# Interface changes in a minibinder against a diguanylate cyclase

The target was a diguanylate cyclase from the PVC group, possibly a single domain of it: MSDIPTSLPLWLALLSLSEQATRDWLTGLHNRRYFEETLADHIAAANRYDRKLSLVLFDIDHFKQINDRNGHEAGDSALKHFGKILQATTRAADIVCRYGGDEFAVILPETGRENAERFAQRVIAKQKYPTVTTGIAALPSANLVAAADADLMLRKRESRRSPSQ

The starting design was an 88-residue minibinder with three helices: SSDDEGLTEEEREANRLMEKIKGIIVVARELVADPNITTELITGLIEVLKEMKEIVKKYLKKSRDYKFAIRSINKLLKEFKEIRAAQQ

Backbone model:
């Protein structure tokens, strides 16, 4: 039997801690698991105290094309860059997450739909390339994520029907 | 298709290993910021990171995440060595 390395207990401790990690390894933003848990808590609090809550989803436009044309590292750079834009545009109380491969989510506590739209426009104004598409939903809603996703899909359909570009 | 569609078992095992490496990198980044970190823990982390780097180089060179993983490990090694030096 080969020797057990002296570092093994620390390896095991690090692996155990990693199961509770809340951050995305590439962007440093919160991950999807943290988003889902945190959103549930914010919805419960907002409903209990009759406070506003909004959710904004972002998708990077043409992300597959960036990877296809310029390689995986270019796509990773685009993700990191957009993550920095989101962090620079949000307040301390806001929760910024990487929700999927090229999808991002921002929870906006005490924020109604109109102000969530203003926030999304500030992000769009800062994110020159690649551009992003947004989907916005606010309480009250039976399913805030589904409503924001539906809004995102609608805006994608409208963009595809545009004759320009 | 799903991320796993069309992958061999060897490729799936490599992906699982890389996900474990990514998780440790995230934890280590948090520990760099811990003002109470001990010299003993730092020394152990440096040993783990060196071993982890060799694992990535030996088994994960084909991973799409290879270059960023190596850069992340090297940055962490530099940071922990600087913290240890400042504690002495």
């Amino acid at each position: 039997m080969s020797d057990i390395p002296t570092s093994l207990p620390l390896w095991l401790a690090l692996l155990s801690l990693s199961e509770q990690a809340t951050r995305d390894w590439l962007t440093g933003l919160h991950n999807r698991r943290y988003f889902e848990e945190t959103l549930a808590d914010h919805i419960a609090a907002a409903n209990r105290y009759d406070r506003k809550l909004s959710l904004v989803l972002f998708d990077i436009d043409h992300f597959k094309q960036i990877n296809d044309r310029n390689g995986h590292e270019a796509g990773d750079s685009a993700l990191k860059h957009f993550g920095k834009i989101l962090q620079a545009t949000t307040r301390a109380a806001d929760i910024v997450c990487r929700y999927g491969g090229d999808e991002f989510a921002v929870i906006l506590p005490e924020t109604g739909r109109e102000n969530a739209e203003r926030f999304a426009q500030r992000v769009i104004a800062k994110q020159k390339y690649p551009t992003v598409t947004t989907g916005i939903a606010a309480l009250p809603s039976a399913n805030l994520v589904a409503a924001a996703d539906a809004d995102l899909m609608l805006r994608k359909r409208e963009s595809r029907r545009s004759p320009s570009q | 298709s799903s991320d796993d569609e069309g992958l061999t078992e060897e490729e799936r095992e490599a992906n699982r290993l890389m996900e474990k490496i990514k998780g440790i990198i995230v934890v280590a980044r948090e520990l760099v910021a811990d003002p109470n970190i001990t010299t003993e823990l730092i020394t152990g982390l440096i040993e783990v990171l060196k071993e982890m780097k060799e694992i990535v180089k030996k088994y994960l060179k084909k991973s799409r995440d290879y270059k960023f993983a190596i850069r992340s490990i090297n940055k962490l090694l530099k940071e922990f060595k600087e913290i240890r030096a400042a504690q002495q």

In the starting model, binder helices 1 and 2 covered a largely hydrophobic stretch of target helix formed by L10, W11, L14, L15, L17 and S18. Helices 1 and 3 surrounded target W25, while binder R64 and K67 reached target H72 and E73, respectively.

All structures and effects described here came from computation, not from experiment. Each mutant was compared with its parent, the best design up to that point.

## Mutant 1

R64→M with F68→W made computed binding go down sharply. Binder R64, in a loop, had hydrogen-bonded to target H72, and F68 on helix 3 had rested against target W25 and L26. Neither replacement found a steady partner. The binder shifted and helix 1 left target W25, so the drop probably reflected contacts lost without compensation.

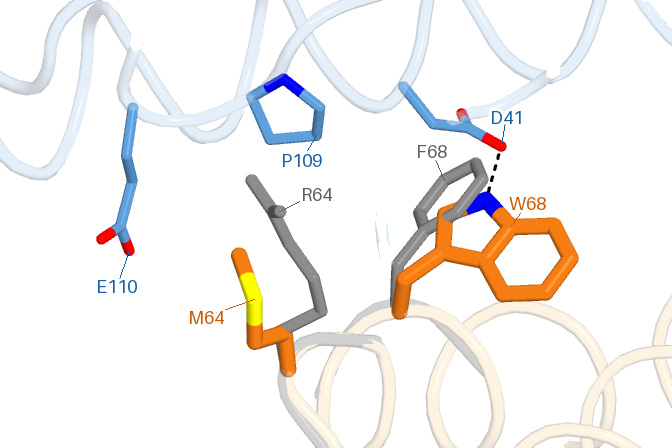
R64→M and F68→W near target D41, P109 and E110, with the old binder laid onto the new pose, old side chains gray, new ones orange and target residues blue. Dashes in these pictures mark polar contacts in a single prediction; the text counts only contacts that most of the models share.

## Mutant 2

The mutant carrying E5→D and K22→L was a much poorer predicted binder. Loop position 5 had no steady contact in either form, and leucine 22 on helix 1 lay against target W25 as the lysine had. The harm may have been indirect: binder R64 lost its backbone hydrogen bond to target H72, and binder A69 lost contact with target W25.

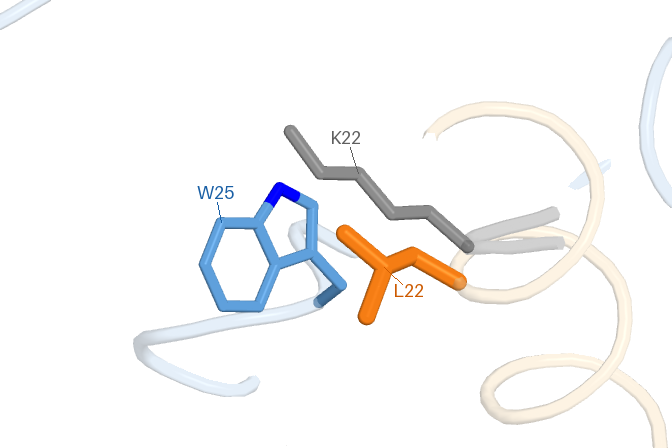
K22→L beside target W25.

## Mutant 3

V48→H and R64→Y came out far behind in the prediction, and the binder could not be placed reliably. V48 on helix 2 had nestled among target L10, W11 and L14, a greasy pocket that likely suited valine better than a larger, polar histidine. The other change removed the arginine that had bonded to target H72.

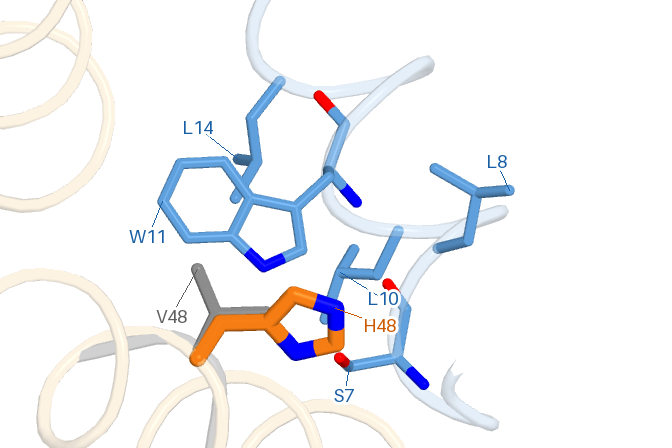
V48→H laid onto the parent's pose, among target L10, W11 and L14.

## Mutant 4

Together, K22→L, G23→Y, K67→R and F68→L were predicted to diminish binding greatly. No trustworthy complex emerged. Binder G23 had just grazed target S18, so a tyrosine there may have lacked room. The other changes altered the binder's salt bridge to target E73 (K67) and its contacts with target W25 (K22 and F68), leaving no single culprit.

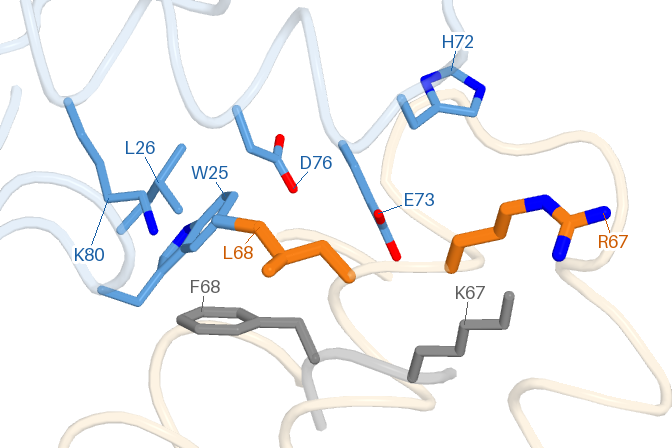
F68→L and K67→R with target W25, L26, H72 and E73.

## Mutant 5

With K22→V, L45→V, A69→W and S72→A, computed binding went down steeply. The binder moved, taking positions 22 and 69 off target W25: V22 now met target Y34 and E37, and W69 met target D41. A72 had no steady partner, while binder E19 gained a salt bridge to target R23. However, V45 only skimmed target L10, and both it and binder I24 lost target L14. This loosened hydrophobic packing may have outweighed the gains.

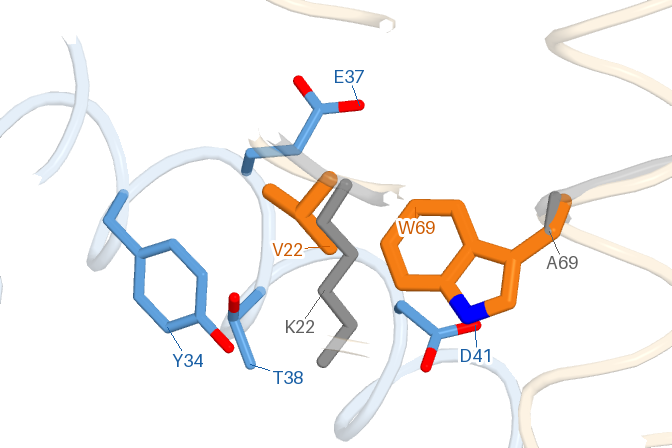
K22→V and A69→W near target Y34, E37 and D41, with the old binder laid onto the new pose.

## Mutant 6

R29→L and E51→Y gave a far poorer predicted binder. R29 on helix 1 had hydrogen-bonded to the backbone of target W25, and E51 on helix 2 to target S7 and W11. Leucine made no steady contact, and tyrosine only brushed W11, which also lost binder I55. Giving up hydrogen bonds without gaining packing was the likely cost.

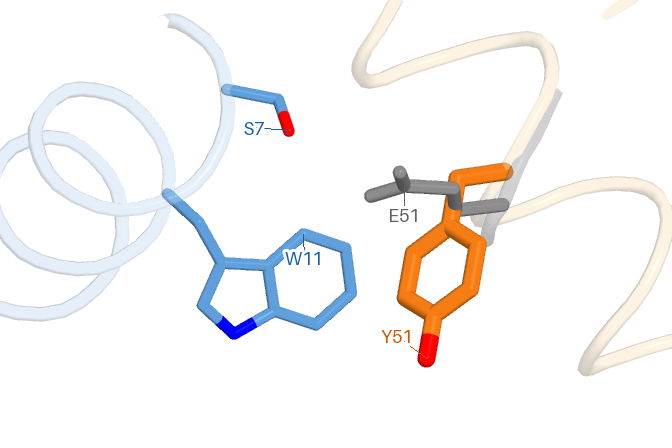
E51→Y beside target S7 and W11.

## Mutant 7

The pair V27→A and L41→K came out behind the parent in the prediction. On helix 1, the smaller alanine kept target L17 but lost S18. On helix 2, lysine hardly reached target L10, against which leucine had sat. Both changes thinned the nonpolar cover over the target helix, which plausibly explained the decline.

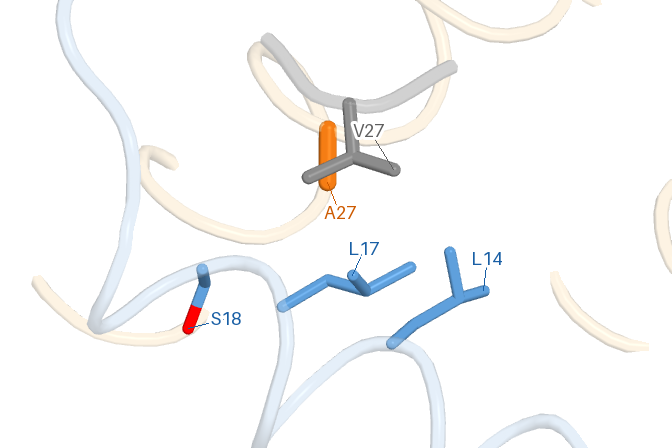
V27→A with target L14, L17 and S18.

## Mutant 8

After E51→L and I55→Y, computed binding went far down, with no dependable placement of the binder. Both original residues had engaged target W11, E51 through a hydrogen bond and I55 through nonpolar contact. A leucine side chain cannot make that bond, and tyrosine may have been too bulky beside the indole ring.

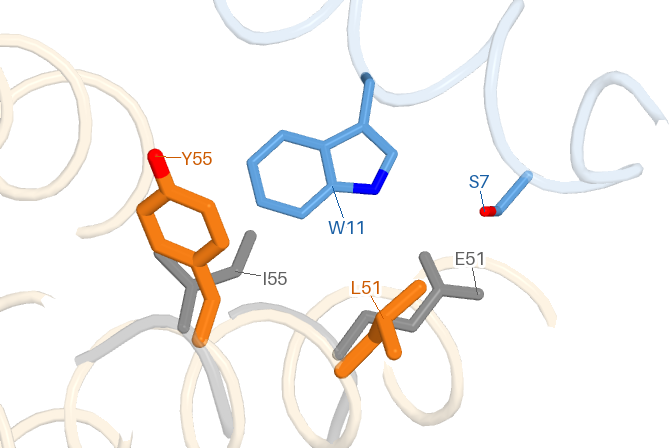
E51→L and I55→Y laid onto the parent's pose, beside target S7 and W11.

## Mutant 9

R64→H with F68→I made computed binding go up, and this mutant became the parent. The binder shifted: H64 lay against target A93 instead of H72, and I68 traded target W25 and L26 for D41, H42 and A45. Helix 1 released target W25, but binder E19 gained a salt bridge to target R23 and a hydrogen bond to target H30. Mutant 1 had given up the same contacts, so the difference probably lay in finding replacements. Neither change was tested alone.

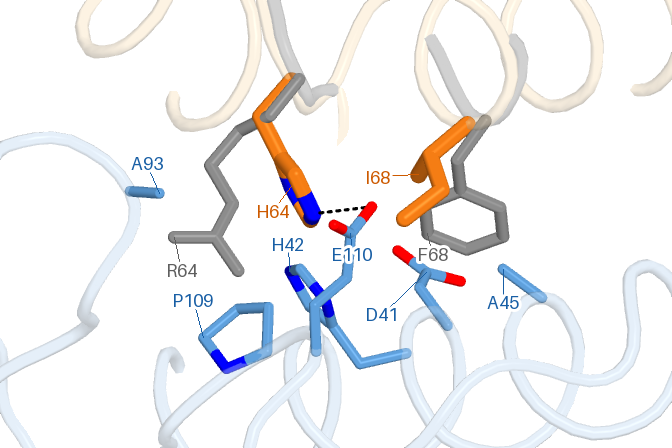
F68→I and R64→H near target D41, H42, A45 and A93, with the old binder laid onto the new pose.

## Mutant 10

Two loop changes, S2→N and S63→N, were predicted to boost binding, and both were carried forward. Serine 2 had only grazed target A88, whereas the longer asparagine rested against target A88 and T89. Position 63 had no steady contact before or after. The added contact may have helped, though the two effects were not separated.

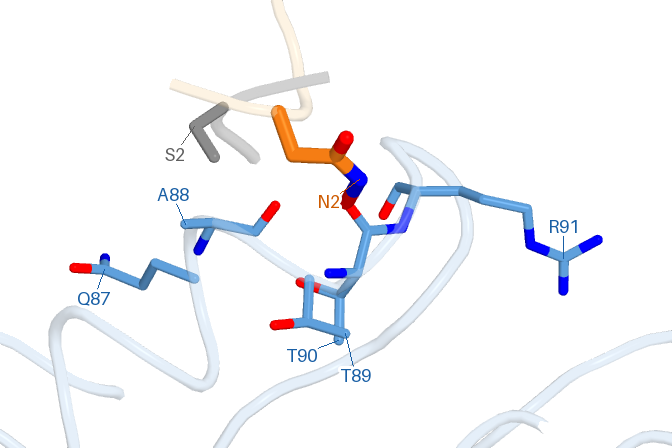
S2→N beside target Q87, A88, T89, T90 and R91.

## Mutant 11

Combining E51→F, H64→Y, K67→I and S72→R produced a much poorer predicted binder whose position on the target was uncertain. Phenylalanine could not keep E51's hydrogen bond to target W11. Binder H64 had contacted target A92 and A93, K67 had leaned on target Y49, and S72 had skimmed target D41. Any of these changes could have contributed.

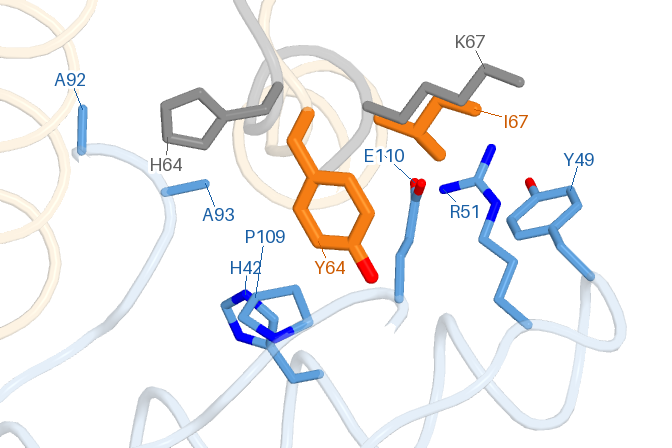
H64→Y and K67→I with target Y49, R51, A92 and A93.

## Mutant 12

G23→Y, V26→K, H64→T and R71→Y left the design far behind in the prediction, without a reliable pose. On helix 1, G23 had lain close to target S18, T22 and Y34, and V26 had fitted against target T22, R33, Y34 and E37. Larger side chains may have crowded this face. The binder's contacts with target A92 and A93 (H64) and R48 (R71) were also at stake.

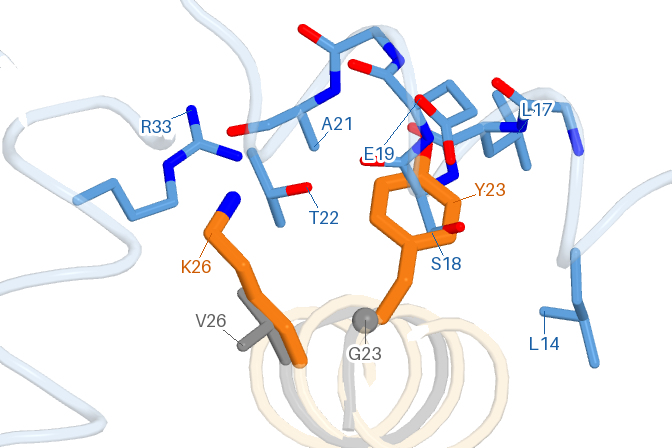
V26→K and G23→Y laid onto the parent's pose, near target S18, T22 and R33.

## Mutant 13

The set D3→L, V27→W, E51→F and K67→Y was predicted to diminish binding severely, and no convincing complex formed. Tryptophan was perhaps too large for V27's place against target L17 and S18, and position 51 again lost the means to hydrogen-bond with target W11. The roles of binder D3, near target T90 to A92, and K67, on target Y49, remained unclear.

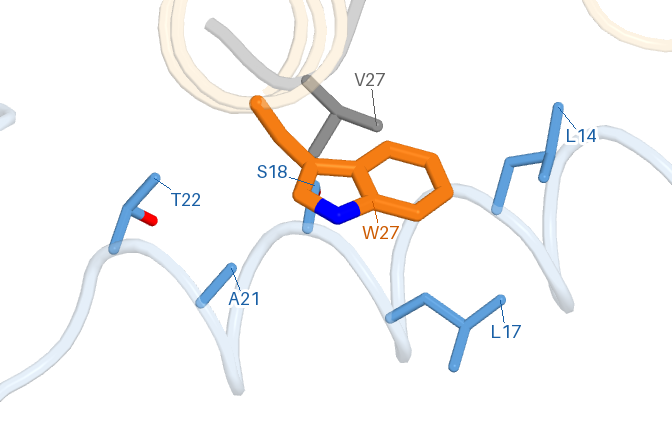
V27→W among target L14, L17, S18, A21 and T22.

## Mutant 14

With N2→Y, V27→S, L45→A and S72→H, the design was a far poorer predicted binder and could not be positioned with confidence. Serine and alanine offered less nonpolar surface where V27 had met target L17 and S18 and L45 had met target L10 and L14, likely weakening the core. Bulkier rings near target A88 (position 2) and D41 (position 72) may also have mattered.

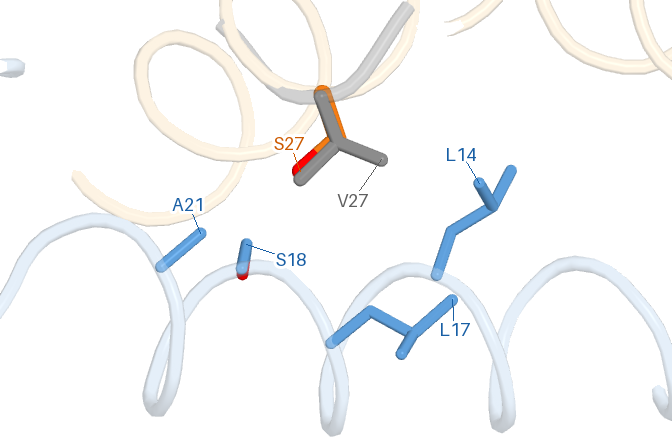
V27→S laid onto the parent's pose, beside target L14, L17, S18 and A21.

## Mutant 15

E51→D and R71→V sent computed binding down. Aspartate kept the charge and still touched target W11 but lost the hydrogen bond, presumably for lack of reach. Valine removed a positive charge close to target R48, along with most of the arginine's packing there. A new contact between binder D3 and target R91 did not make up the difference.

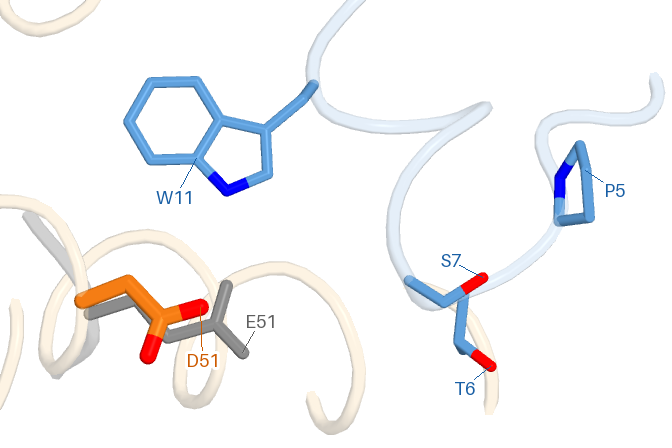
E51→D with target P5, T6, S7 and W11.

## Mutant 16

The mutant with L31→F and K67→P came out far behind in the prediction. Position 31 made only marginal contact with target L14 in both forms. Proline removed a like charge near target R51 but retained little contact with target Y49, while binder D3 gained target R91. These modest differences hardly explained so large a drop; proline may have disturbed helix 3.

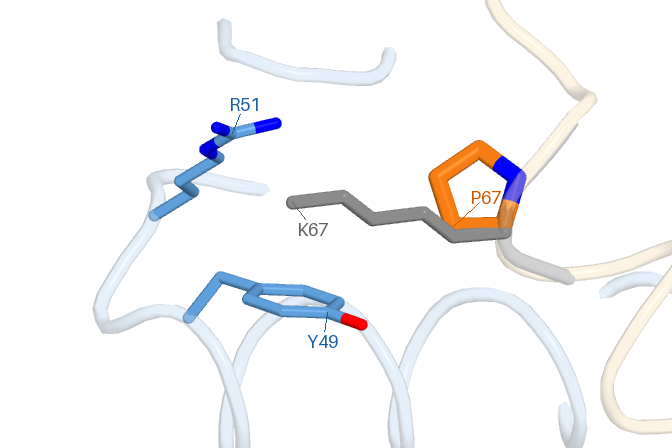
K67→P beside target Y49 and R51.

## Mutant 17

D3→N, E30→M, E54→A and E79→Q yielded a better predicted binder, and all four were kept. Loop position 3 went from glancing contact with target T90 to A92 to a backbone-to-backbone hydrogen bond with target Q87. On helix 1, methionine lay against target R33, replacing glutamate's salt bridge. Positions 54 and 79 had no steady contacts in either form. The new bond, the packing or the removal of four negative charges could each have helped.

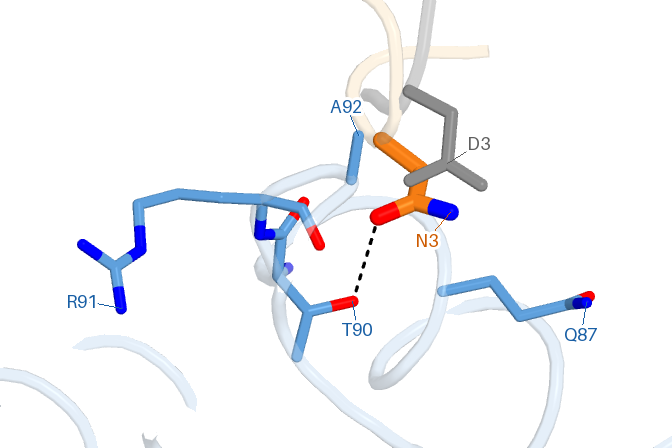
D3→N near target Q87, T90, R91 and A92.

## The final design

Mutant 17 was the best design overall and a far better predicted binder than the start. It carried S2→N, D3→N, E30→M, E54→A, S63→N, R64→H, F68→I and E79→Q.

Its sequence was: SNNDEGLTEEEREANRLMEKIKGIIVVARMLVADPNITTELITGLIEVLKEMKAIVKKYLKKNHDYKIAIRSINKLLKQFKEIRAAQQ

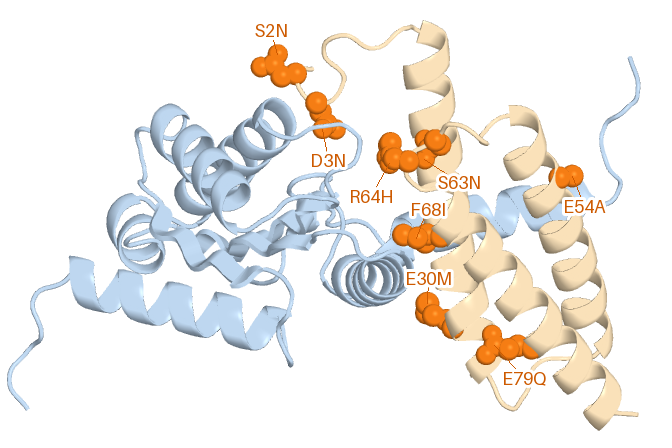
The whole final complex, with the target pale blue, the binder pale orange and side chains that differ from the start as orange spheres.

## What this target wants from a binder

The predictions favored keeping a hydrophobic core over the target helix from L10 to S18, supplied by binder I24, V27, L41, L45, V48, M52 and I55. At its edge they favored glutamate at position 51, hydrogen-bonded to target S7 and W11. Every mutant that replaced it fell behind, even with aspartate, although each carried other changes too.

Around that core, the favored pose left target W25 for a surface including target R33 to Y49. It used histidine at binder position 64 against target A93, and isoleucine at 68 against target D41, H42 and A45. Binder V26 and M30 supplied nonpolar contact with target R33, while the long side chains of binder K67 and R71 reached target Y49 and R48 despite nearby like charges. Polar anchors joined binder E19 to target R23, binder K22 to target Y34, and binder R29 to target E37 and D41. Asparagines at binder positions 2 and 3 accompanied further gains.

The predictions disfavored mutants that shrank core side chains or made them polar, placed large aromatics at binder positions 23, 27 or 55, or put proline in helix 3. Because changes always came in groups, these preferences were inferred from combinations and not established residue by residue.